The target is a response regulator receiver protein from Desulfovibrionales.

Target sequence: MDDTLRVLLVDDEESYLETAAKIFRRKGIDVELCSIGKNVVDILKDKRCQVVVLDLKMPGMTGQEVLREIKGSLPAVQVIILTGHATSDDAAVCLTSGAFDFLIKPIEMSHLLDRVKVAYEMWKLSSDT

Starting nanobody (VHH), numbered sequentially along its chain: QVQLVESGGGLVQPGGSLRLSCAASGFTFEGLIDGILGWFRQAPGQGLEAVAAIIRDSGTAYYADSVKGRFTISRDNSKNTLYLQMNSLRAEDTAVYYCAAFSYDPRRQGYSVQYWGQGTLVTVSS

The two are predicted to dock like this:
């Protein structure tokens, strides 16, 4: 049963993850954290997150590679890109790989939360049977 | 009124070709901030799939793996028209095809779709 919004935050900057997680939890949103790109799909399967907020610039497995892996394994999961470095080319690559949104840091957390809620509604529509 | 209108869909045999067009009215591609134009499709019983995108200014194109080498996206900014040339069509390409226009939104600090088309049906069948 998947009746509760759960978000996976993926960023190699652990202090950013901790700050964002506190804000999400104060708004009543369950949050899982990941700082290692190769672990993301396993966490999504284990914790049943419906929405991922994903940074592109990570050591090892890049955010673009993570996005492709998510969409290849769990296509109903909605991915919001949130990154400090962005070109329209980066956005086009991510969107053609299935990203829900492409957002640029810094962002007001109220805007990020709104986009997460819309992505969750999209997940519900794509998962509805 | 602002709209995107697709045309060029229809019935085609496997291995055939179609050219889709998407005309913008009420806005111009040149008016988009860091504009990206794209084609999406939805097969029966499936979710929405991104097919191709093109950077309005540079003309650089990006493709989903499922269509690389068979489909070509292009645009004519002076006509406010986006195109998708579809060659070597397969049964699995059967879908409703939508065009979309993306823009950078400074208030949201991101790229998101500004306008969607209504869709055109492509059926690949003998």
């Amino acid at each position: 049963m998947d009746d509760t919004l759960r978000v996976l935050l993926v960023d190699d900057e652990e202090s950013y993850l901790e700050t964002a997680a506190k804000i999400f939890r104060r708004k009543g949103i369950d949050v899982e954290l990941c700082s290692i790109g190769k672990n993301v799909v396993d966490i999504l399967k284990d914790k049943r997150c419906q929405v991922v907020v994903l940074d592109l610039k990570m050591p090892g497995m890049t955010g673009q590679e993570v996005l492709r892996e998510i969409k290849g394994s769990l296509p109903a999961v909605q991915v919001i890109i949130l990154t400090g470095h962005a070109t329209s080319d980066d956005a086009a690559v991510c969107l053609t790989s299935g990203a829900f949104d492409f957002l640029i840091k810094p962002i007001e957390m109220s805007h990020l939360l709104d986009r997460v809620k819309v992505a969750y509604e999209m997940w519900k529509l794509s998962s509805d049977t | 009124q602002v709209q995107l209108v697709e045309s060029g869909g229809g019935l085609v045999q496997p291995g055939g070709s179609l050219r889709l067009s998407c005309a913008a009215s009420g806005f111009t591609f040149e008016g988009l901030i860091d504009g990206i134009l794209g084609w999406f499709r939805q097969a029966p019983g499936q979710g929405l799939e991104a097919v191709a995108a093109i950077i309005r200014d540079s003309g650089t194109a990006y493709y989903a793996d499922s269509v690389k080498g068979r489909f070509t996206i292009s645009r004519d900014n002076s006509k406010n028209t986006l195109y998708l040339q579809m060659n070597s069509l397969r049964a699995e390409d059967t879908a409703v095809y939508y065009c979309a226009a993306f823009s950078y939104d400074p208030r949201r600090q991101g790229y998101s779709v500004q306008y969607w088309g209504q869709g055109t049906l492509v059926t690949v069948s003998s």

Every structure and binding outcome described here comes from computational prediction, and none has been measured.

Q: What does T60R/Y62F in the binder's CDR2 do to the starting design?

A: Predicted binding is about unchanged. Binder F62 still rests against target D89, A92 and V93, but loses the tyrosine's hydrogen bond to D89. R60 adds a salt bridge to that aspartate, so the effects may cancel. Only mutations predicted to boost binding are carried forward, and the start remains the best design so far.

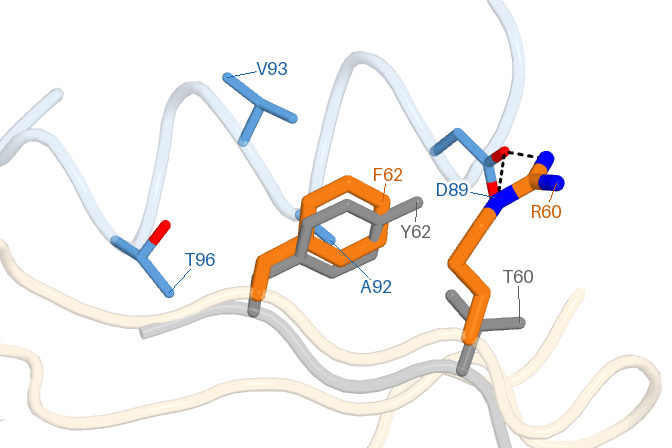
T60R/Y62F near target D89, A92 and V93, with old side chains gray, new ones orange and target residues blue. Only one of the repeated predictions is pictured each time, with dashes for its possible hydrogen bonds; the text follows the consensus of the predictions, so the two can differ.

Q: How does D34Q/I36Y in CDR1 fare?

A: It is predicted to diminish binding. Binder I36 originally lies against target S88 and A92, while D34 only grazes S88. The variant cannot be placed reliably on the target. Tyrosine may be too bulky beside this helix, though either mutation could be responsible.

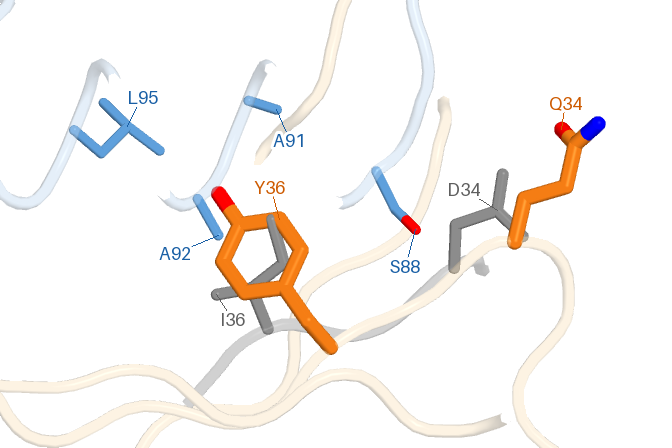
D34Q/I36Y beside target S88, A91, A92 and L95.

Q: What happens when two binder tyrosines change in Y62V/Y111F?

A: Predicted binding is greatly diminished, and the bound arrangement becomes uncertain. Y111 in CDR3 originally touches target S88, A91 and F102, and phenylalanine retains its ring. Valine keeps neither the ring nor the hydroxyl of Y62, making it the likelier cause.

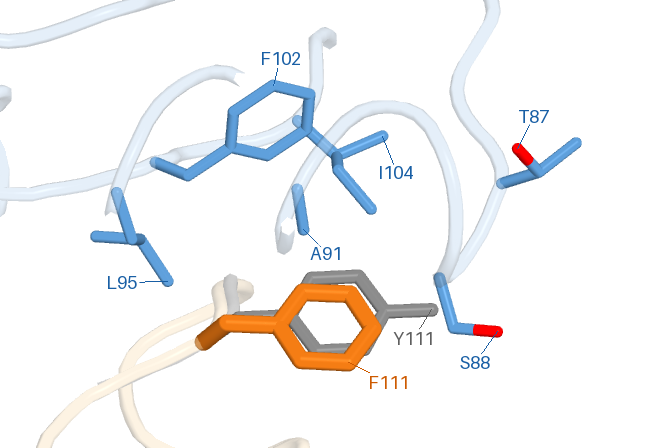
Y111F among target T87, S88, A91, F102 and I104.

Q: What about shortening a CDR3 side chain with Q109N?

A: This mutation is predicted to boost binding. Like glutamine, binder N109 forms a backbone-to-backbone hydrogen bond with target I104 and also bonds to the backbone of P106. It adds another hydrogen bond to the I104 backbone and nestles against that residue, suggesting that the shorter amide fits the strand more closely. This variant becomes the best design so far.

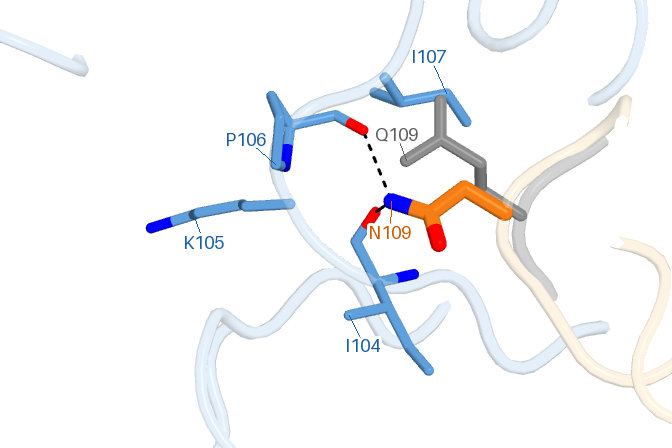
Q109N alongside target I104, K105, P106 and I107.

Q: With Q109N in place, what do the charged CDR2 mutations I55E/Y62K do?

A: They are predicted to diminish binding sharply, leaving no dependable model of the complex. Binder I55 had contacted target S88 and D89, so a glutamate there might repel D89. Lysine also removes the ring that covered target A92 and V93. The two effects cannot be separated.

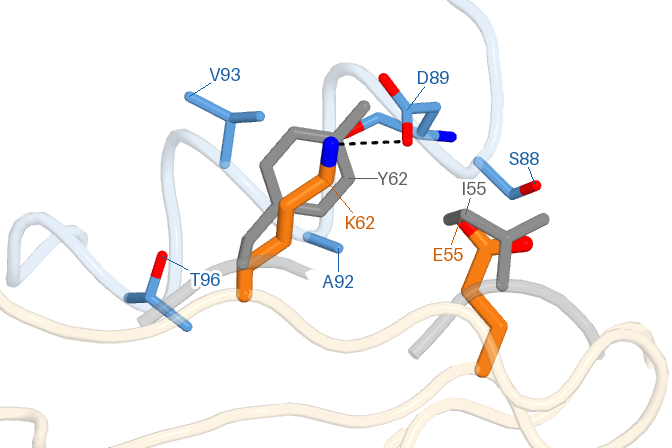
I55E/Y62K near target S88, D89, A92 and V93.

Q: How does Y62R/Y111H compare with the best design so far?

A: Binding is predicted to be much diminished, and the new contacts cannot be assigned with confidence. Arginine could in principle pair with target D89, but the binder gives up two tyrosines that each touch several target residues. Losing that packing probably outweighs any charge attraction.

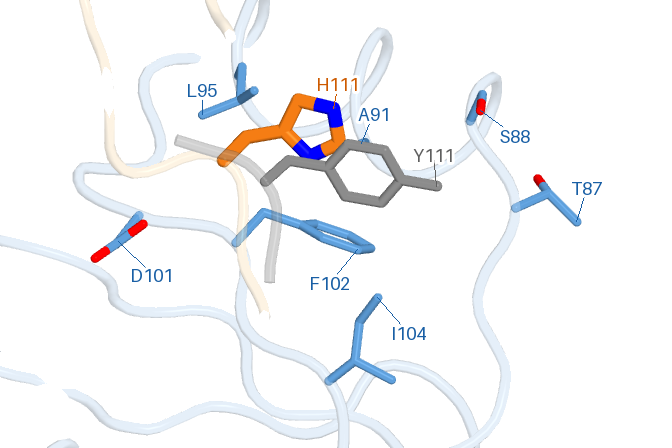
Y111H with target T87, S88, A91 and F102.

Q: What follows from R56V/F102I, in the binder's CDR2 and CDR3?

A: The pair is predicted to boost binding and is carried forward with Q109N. The contacts do not readily explain why. Binder position 56 has no lasting target contact before or after, and I102 only brushes target L95, which the phenylalanine pressed against. Binder I36 gains contact with target A92, but neither mutation can be credited alone.

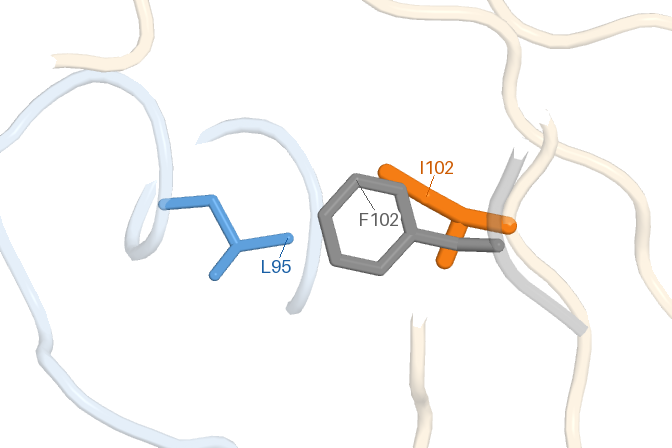
Binder mutation F102I next to target L95.

Q: What does Y111H do as a single mutation of this new design?

A: It diminishes predicted binding. Binder H111 keeps the backbone hydrogen bond with target F102 and still touches A91. It loses the tyrosine's packing against T87, S88 and F102, along with a hydrogen bond to the S88 backbone. The smaller, more polar ring seems to fill this space between helix and strand less well.

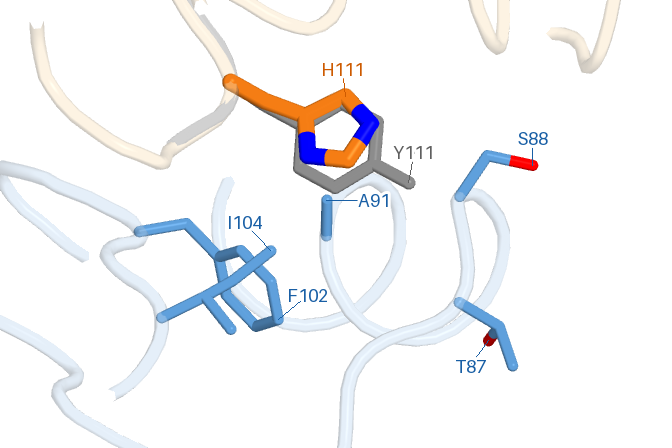
Y111H amid target T87, S88, A91, F102 and I104.

Q: How does the CDR3 variant Y104A/R108Y perform?

A: Predicted binding stays about level. Binder A104 loses the tyrosine's contact with target I104. Y108 leans on target R115, whereas arginine formed a salt bridge with D101, touched H111 and sat near the like charge of R115. Either the lost contacts matter little or the new arrangement compensates for them.

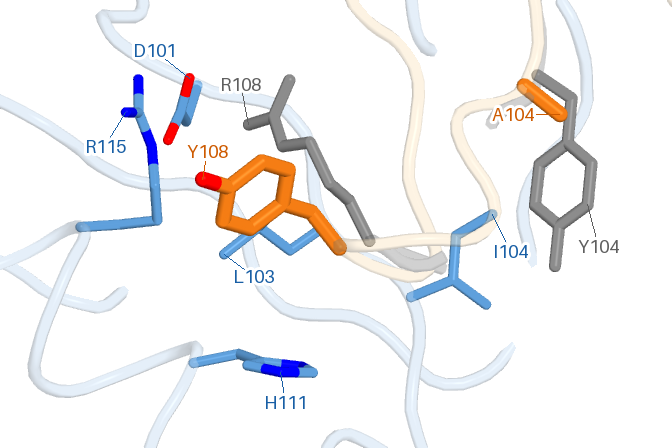
Y104A/R108Y near target D101, I104, H111 and R115.

Q: What is the effect of a larger ring, Y62W?

A: Tryptophan is predicted to diminish binding severely, and no reliable bound position emerges. This single mutation shows how sensitive binder position 62 is. The helix surface at target D89, A92 and V93 accommodates tyrosine, but may lack room for a double ring.

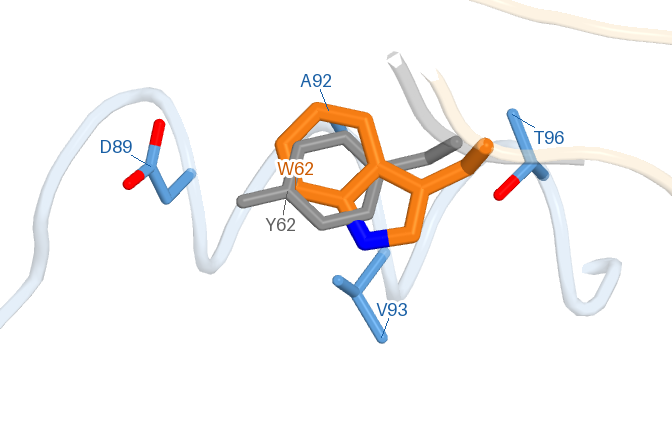
Y62W facing target D89, A92, V93 and T96.

Q: And a polar side chain in CDR1, I36Q?

A: The prediction is diminished binding. Binder Q36 still meets target A92 and trades packing against S88 for a hydrogen bond to its backbone. Meanwhile, binder A53 loses contact with A92. The new bond apparently does not make up for the disturbed nonpolar packing.

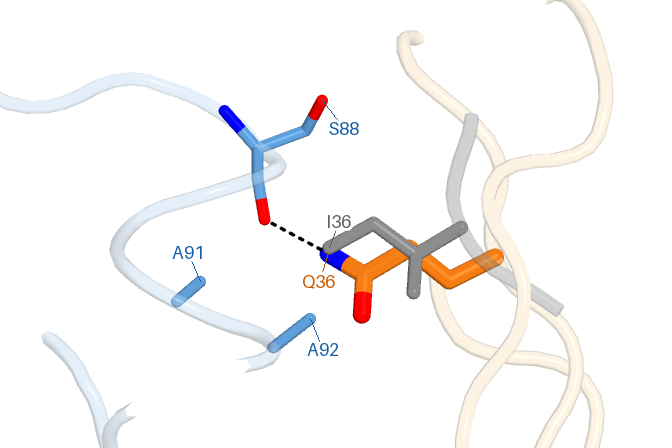
I36Q beside target S88, A91 and A92.

Q: What comes of Y62F/N109D?

A: This variant is predicted to diminish binding. Binder F62 again lacks the hydrogen bond to target D89. D109 keeps its backbone pairing with target I104 but loses the other bonds to the I104 and P106 backbone, plausibly because a carboxylate cannot donate them. It instead touches target I107 and bonds to H111, which binder R108 no longer rests against. Both mutations may contribute.

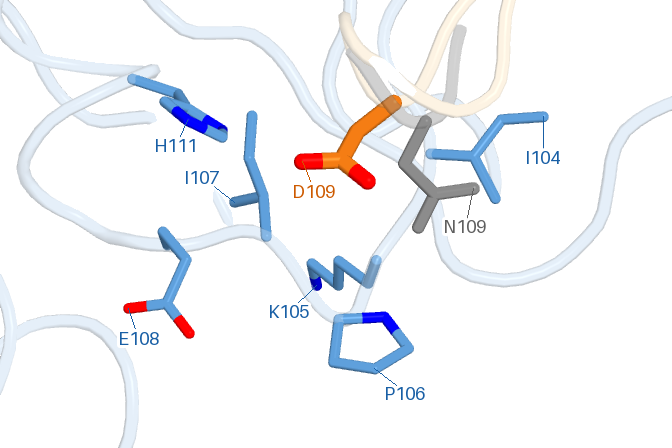
N109D with target I104, P106, I107 and H111.

Q: How does the design respond to A53N/R108L?

A: Modelled binding is diminished. Binder N53 exchanges alanine's close fit against target A92 for hydrogen bonds to the A92 backbone and T96. L108 contacts target R115 in place of D101 and H111. Some contacts appear elsewhere, but binder Y111 loses its contact with target T87 and its bond to S88. That rearrangement may cost more than the new bonds provide.

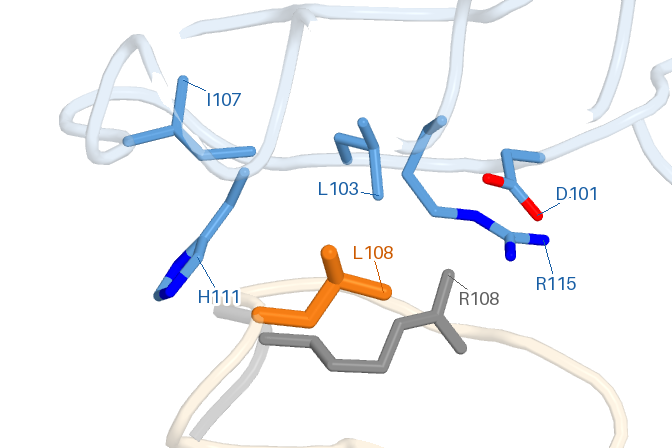
R108L near target D101, L103, H111 and R115.

Q: What happens with two smaller CDR3 residues, R108N/N109G?

A: Little change in binding is predicted. Binder G109 retains only the backbone pairing with target I104. N108 gives up the salt bridge to target D101, but gains a backbone hydrogen bond with H111 and removes the positive charge near R115. These gains may offset the loss of the N109 side chain.

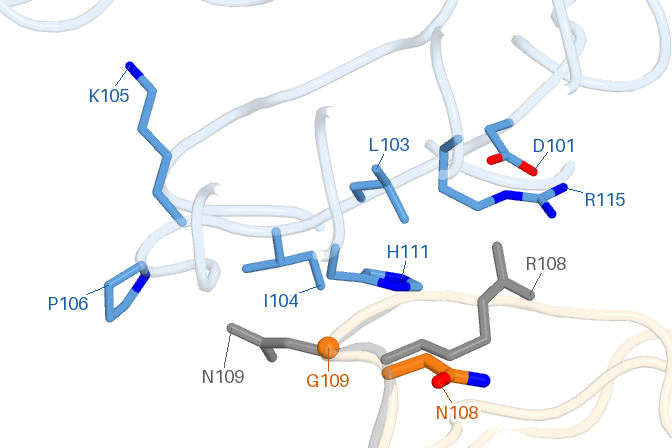
R108N/N109G alongside target D101, I104, P106, H111 and R115.

Q: Where does I102L/Y111F leave the binder?

A: Its predicted binding is much the same. Binder L102, like isoleucine, only skims target L95. F111 loses the hydrogen bond to target S88, yet preserves the ring's packing and the backbone bond with F102, and also reaches I104. This suggests that the ring matters more than its hydroxyl.

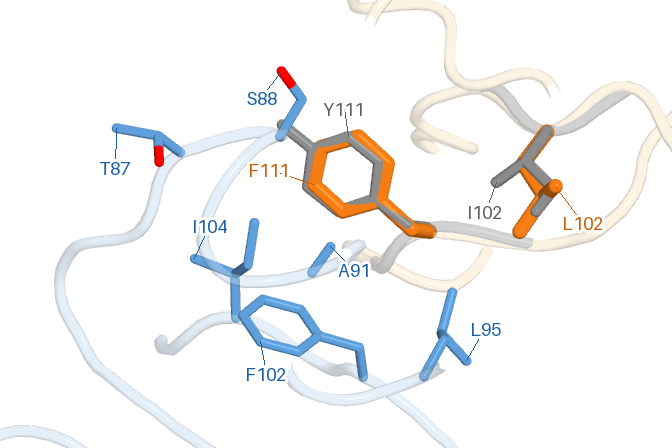
I102L/Y111F among target S88, A91, L95, F102 and I104.

Q: What is the result of Y62H/N109L?

A: Together they are predicted to diminish binding. Binder H62 still hydrogen-bonds to target D89, but its packing shrinks to A92 and V93. L109 keeps the backbone pairing with target I104 and touches I107, while losing asparagine's additional hydrogen bonds. Either loss could account for the outcome.

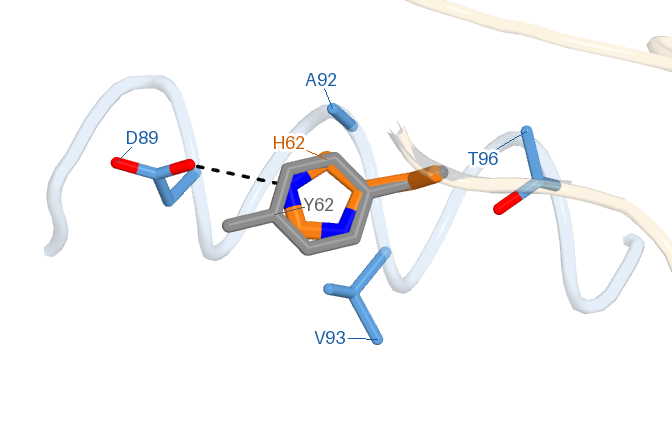
Y62H facing target D89, A92, V93 and T96.

Q: How does I36L/G110K turn out?

A: It leaves predicted binding roughly where it was. Binder K110 lies against target L103 and forms a salt bridge with D101, but also approaches the positive R115. L36 touches target S88 and no longer A92. Binder R108 loses its contact with target H111, and N109 loses a bond to I104, so gains and losses appear to balance.

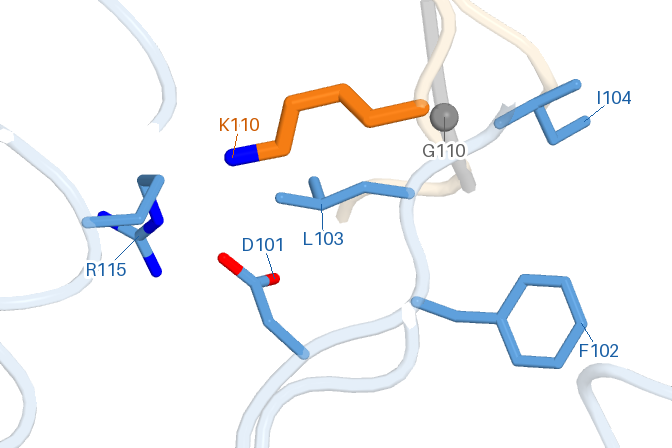
G110K near target D101, L103 and R115.

Q: What does R108Q/G110S do in CDR3?

A: It is predicted to boost binding, and both mutations are kept. Binder Q108 stays against target H111, giving up the D101 salt bridge along with the charge near R115. S110 settles against target L103, which glycine hardly reached. Added contact without repulsion is a plausible explanation, though neither mutation is tested alone.

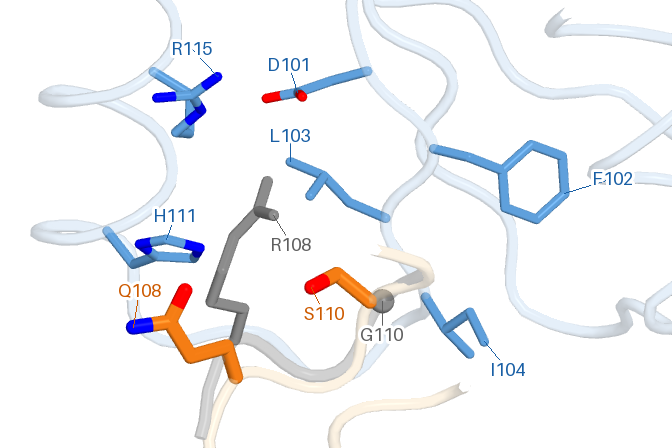
R108Q/G110S beside target D101, L103, H111 and R115.

The best design overall carries R56V/F102I/R108Q/Q109N/G110S. Together these mutations are predicted to boost binding greatly over the start, and the interface is modelled with confidence.

Final sequence: QVQLVESGGGLVQPGGSLRLSCAASGFTFEGLIDGILGWFRQAPGQGLEAVAAIIVDSGTAYYADSVKGRFTISRDNSKNTLYLQMNSLRAEDTAVYYCAAISYDPRQNSYSVQYWGQGTLVTVSS

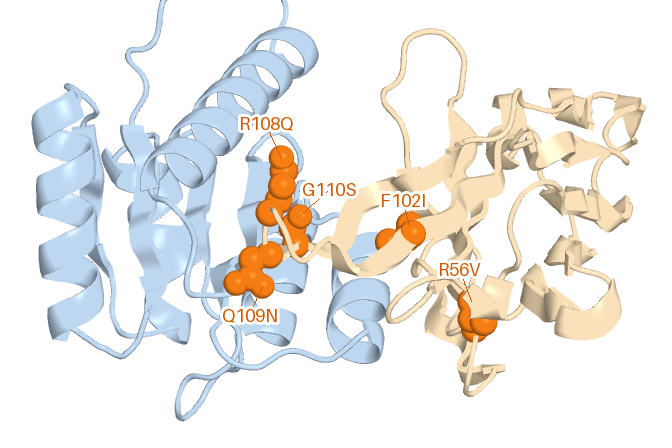
The whole final complex, with the target pale blue, the binder pale orange and side chains that differ from the start as orange spheres.

Against the target helix bearing S88, D89, A92 and V93, the predictions favor nonpolar binder residues I36, A53 and I55, together with Y62, which both covers the helix and hydrogen-bonds to D89. Between this helix and the target's F102–I104 strand, binder position 111 does best with a six-membered aromatic ring, either tyrosine or apparently phenylalanine.

Along that strand, the predictions favor backbone hydrogen bonds from binder positions 109 and 111, reinforced by the short amide of N109. The neutral pair Q108 and S110 suits the neighboring target surface at L103, H111 and R115. Binder V56 and I102 are also favored as a pair, although they make little direct contact.

The clearest things to avoid in the binder are tryptophan at 62, histidine at 111 and glutamine at 36, each of which diminishes predicted binding alone. Paired mutations also caution against small or charged residues at 62, glutamate at 55, and aspartate or leucine at 109. An extra hydrogen bond or salt bridge does not by itself promise better predicted binding, especially when it disturbs existing packing.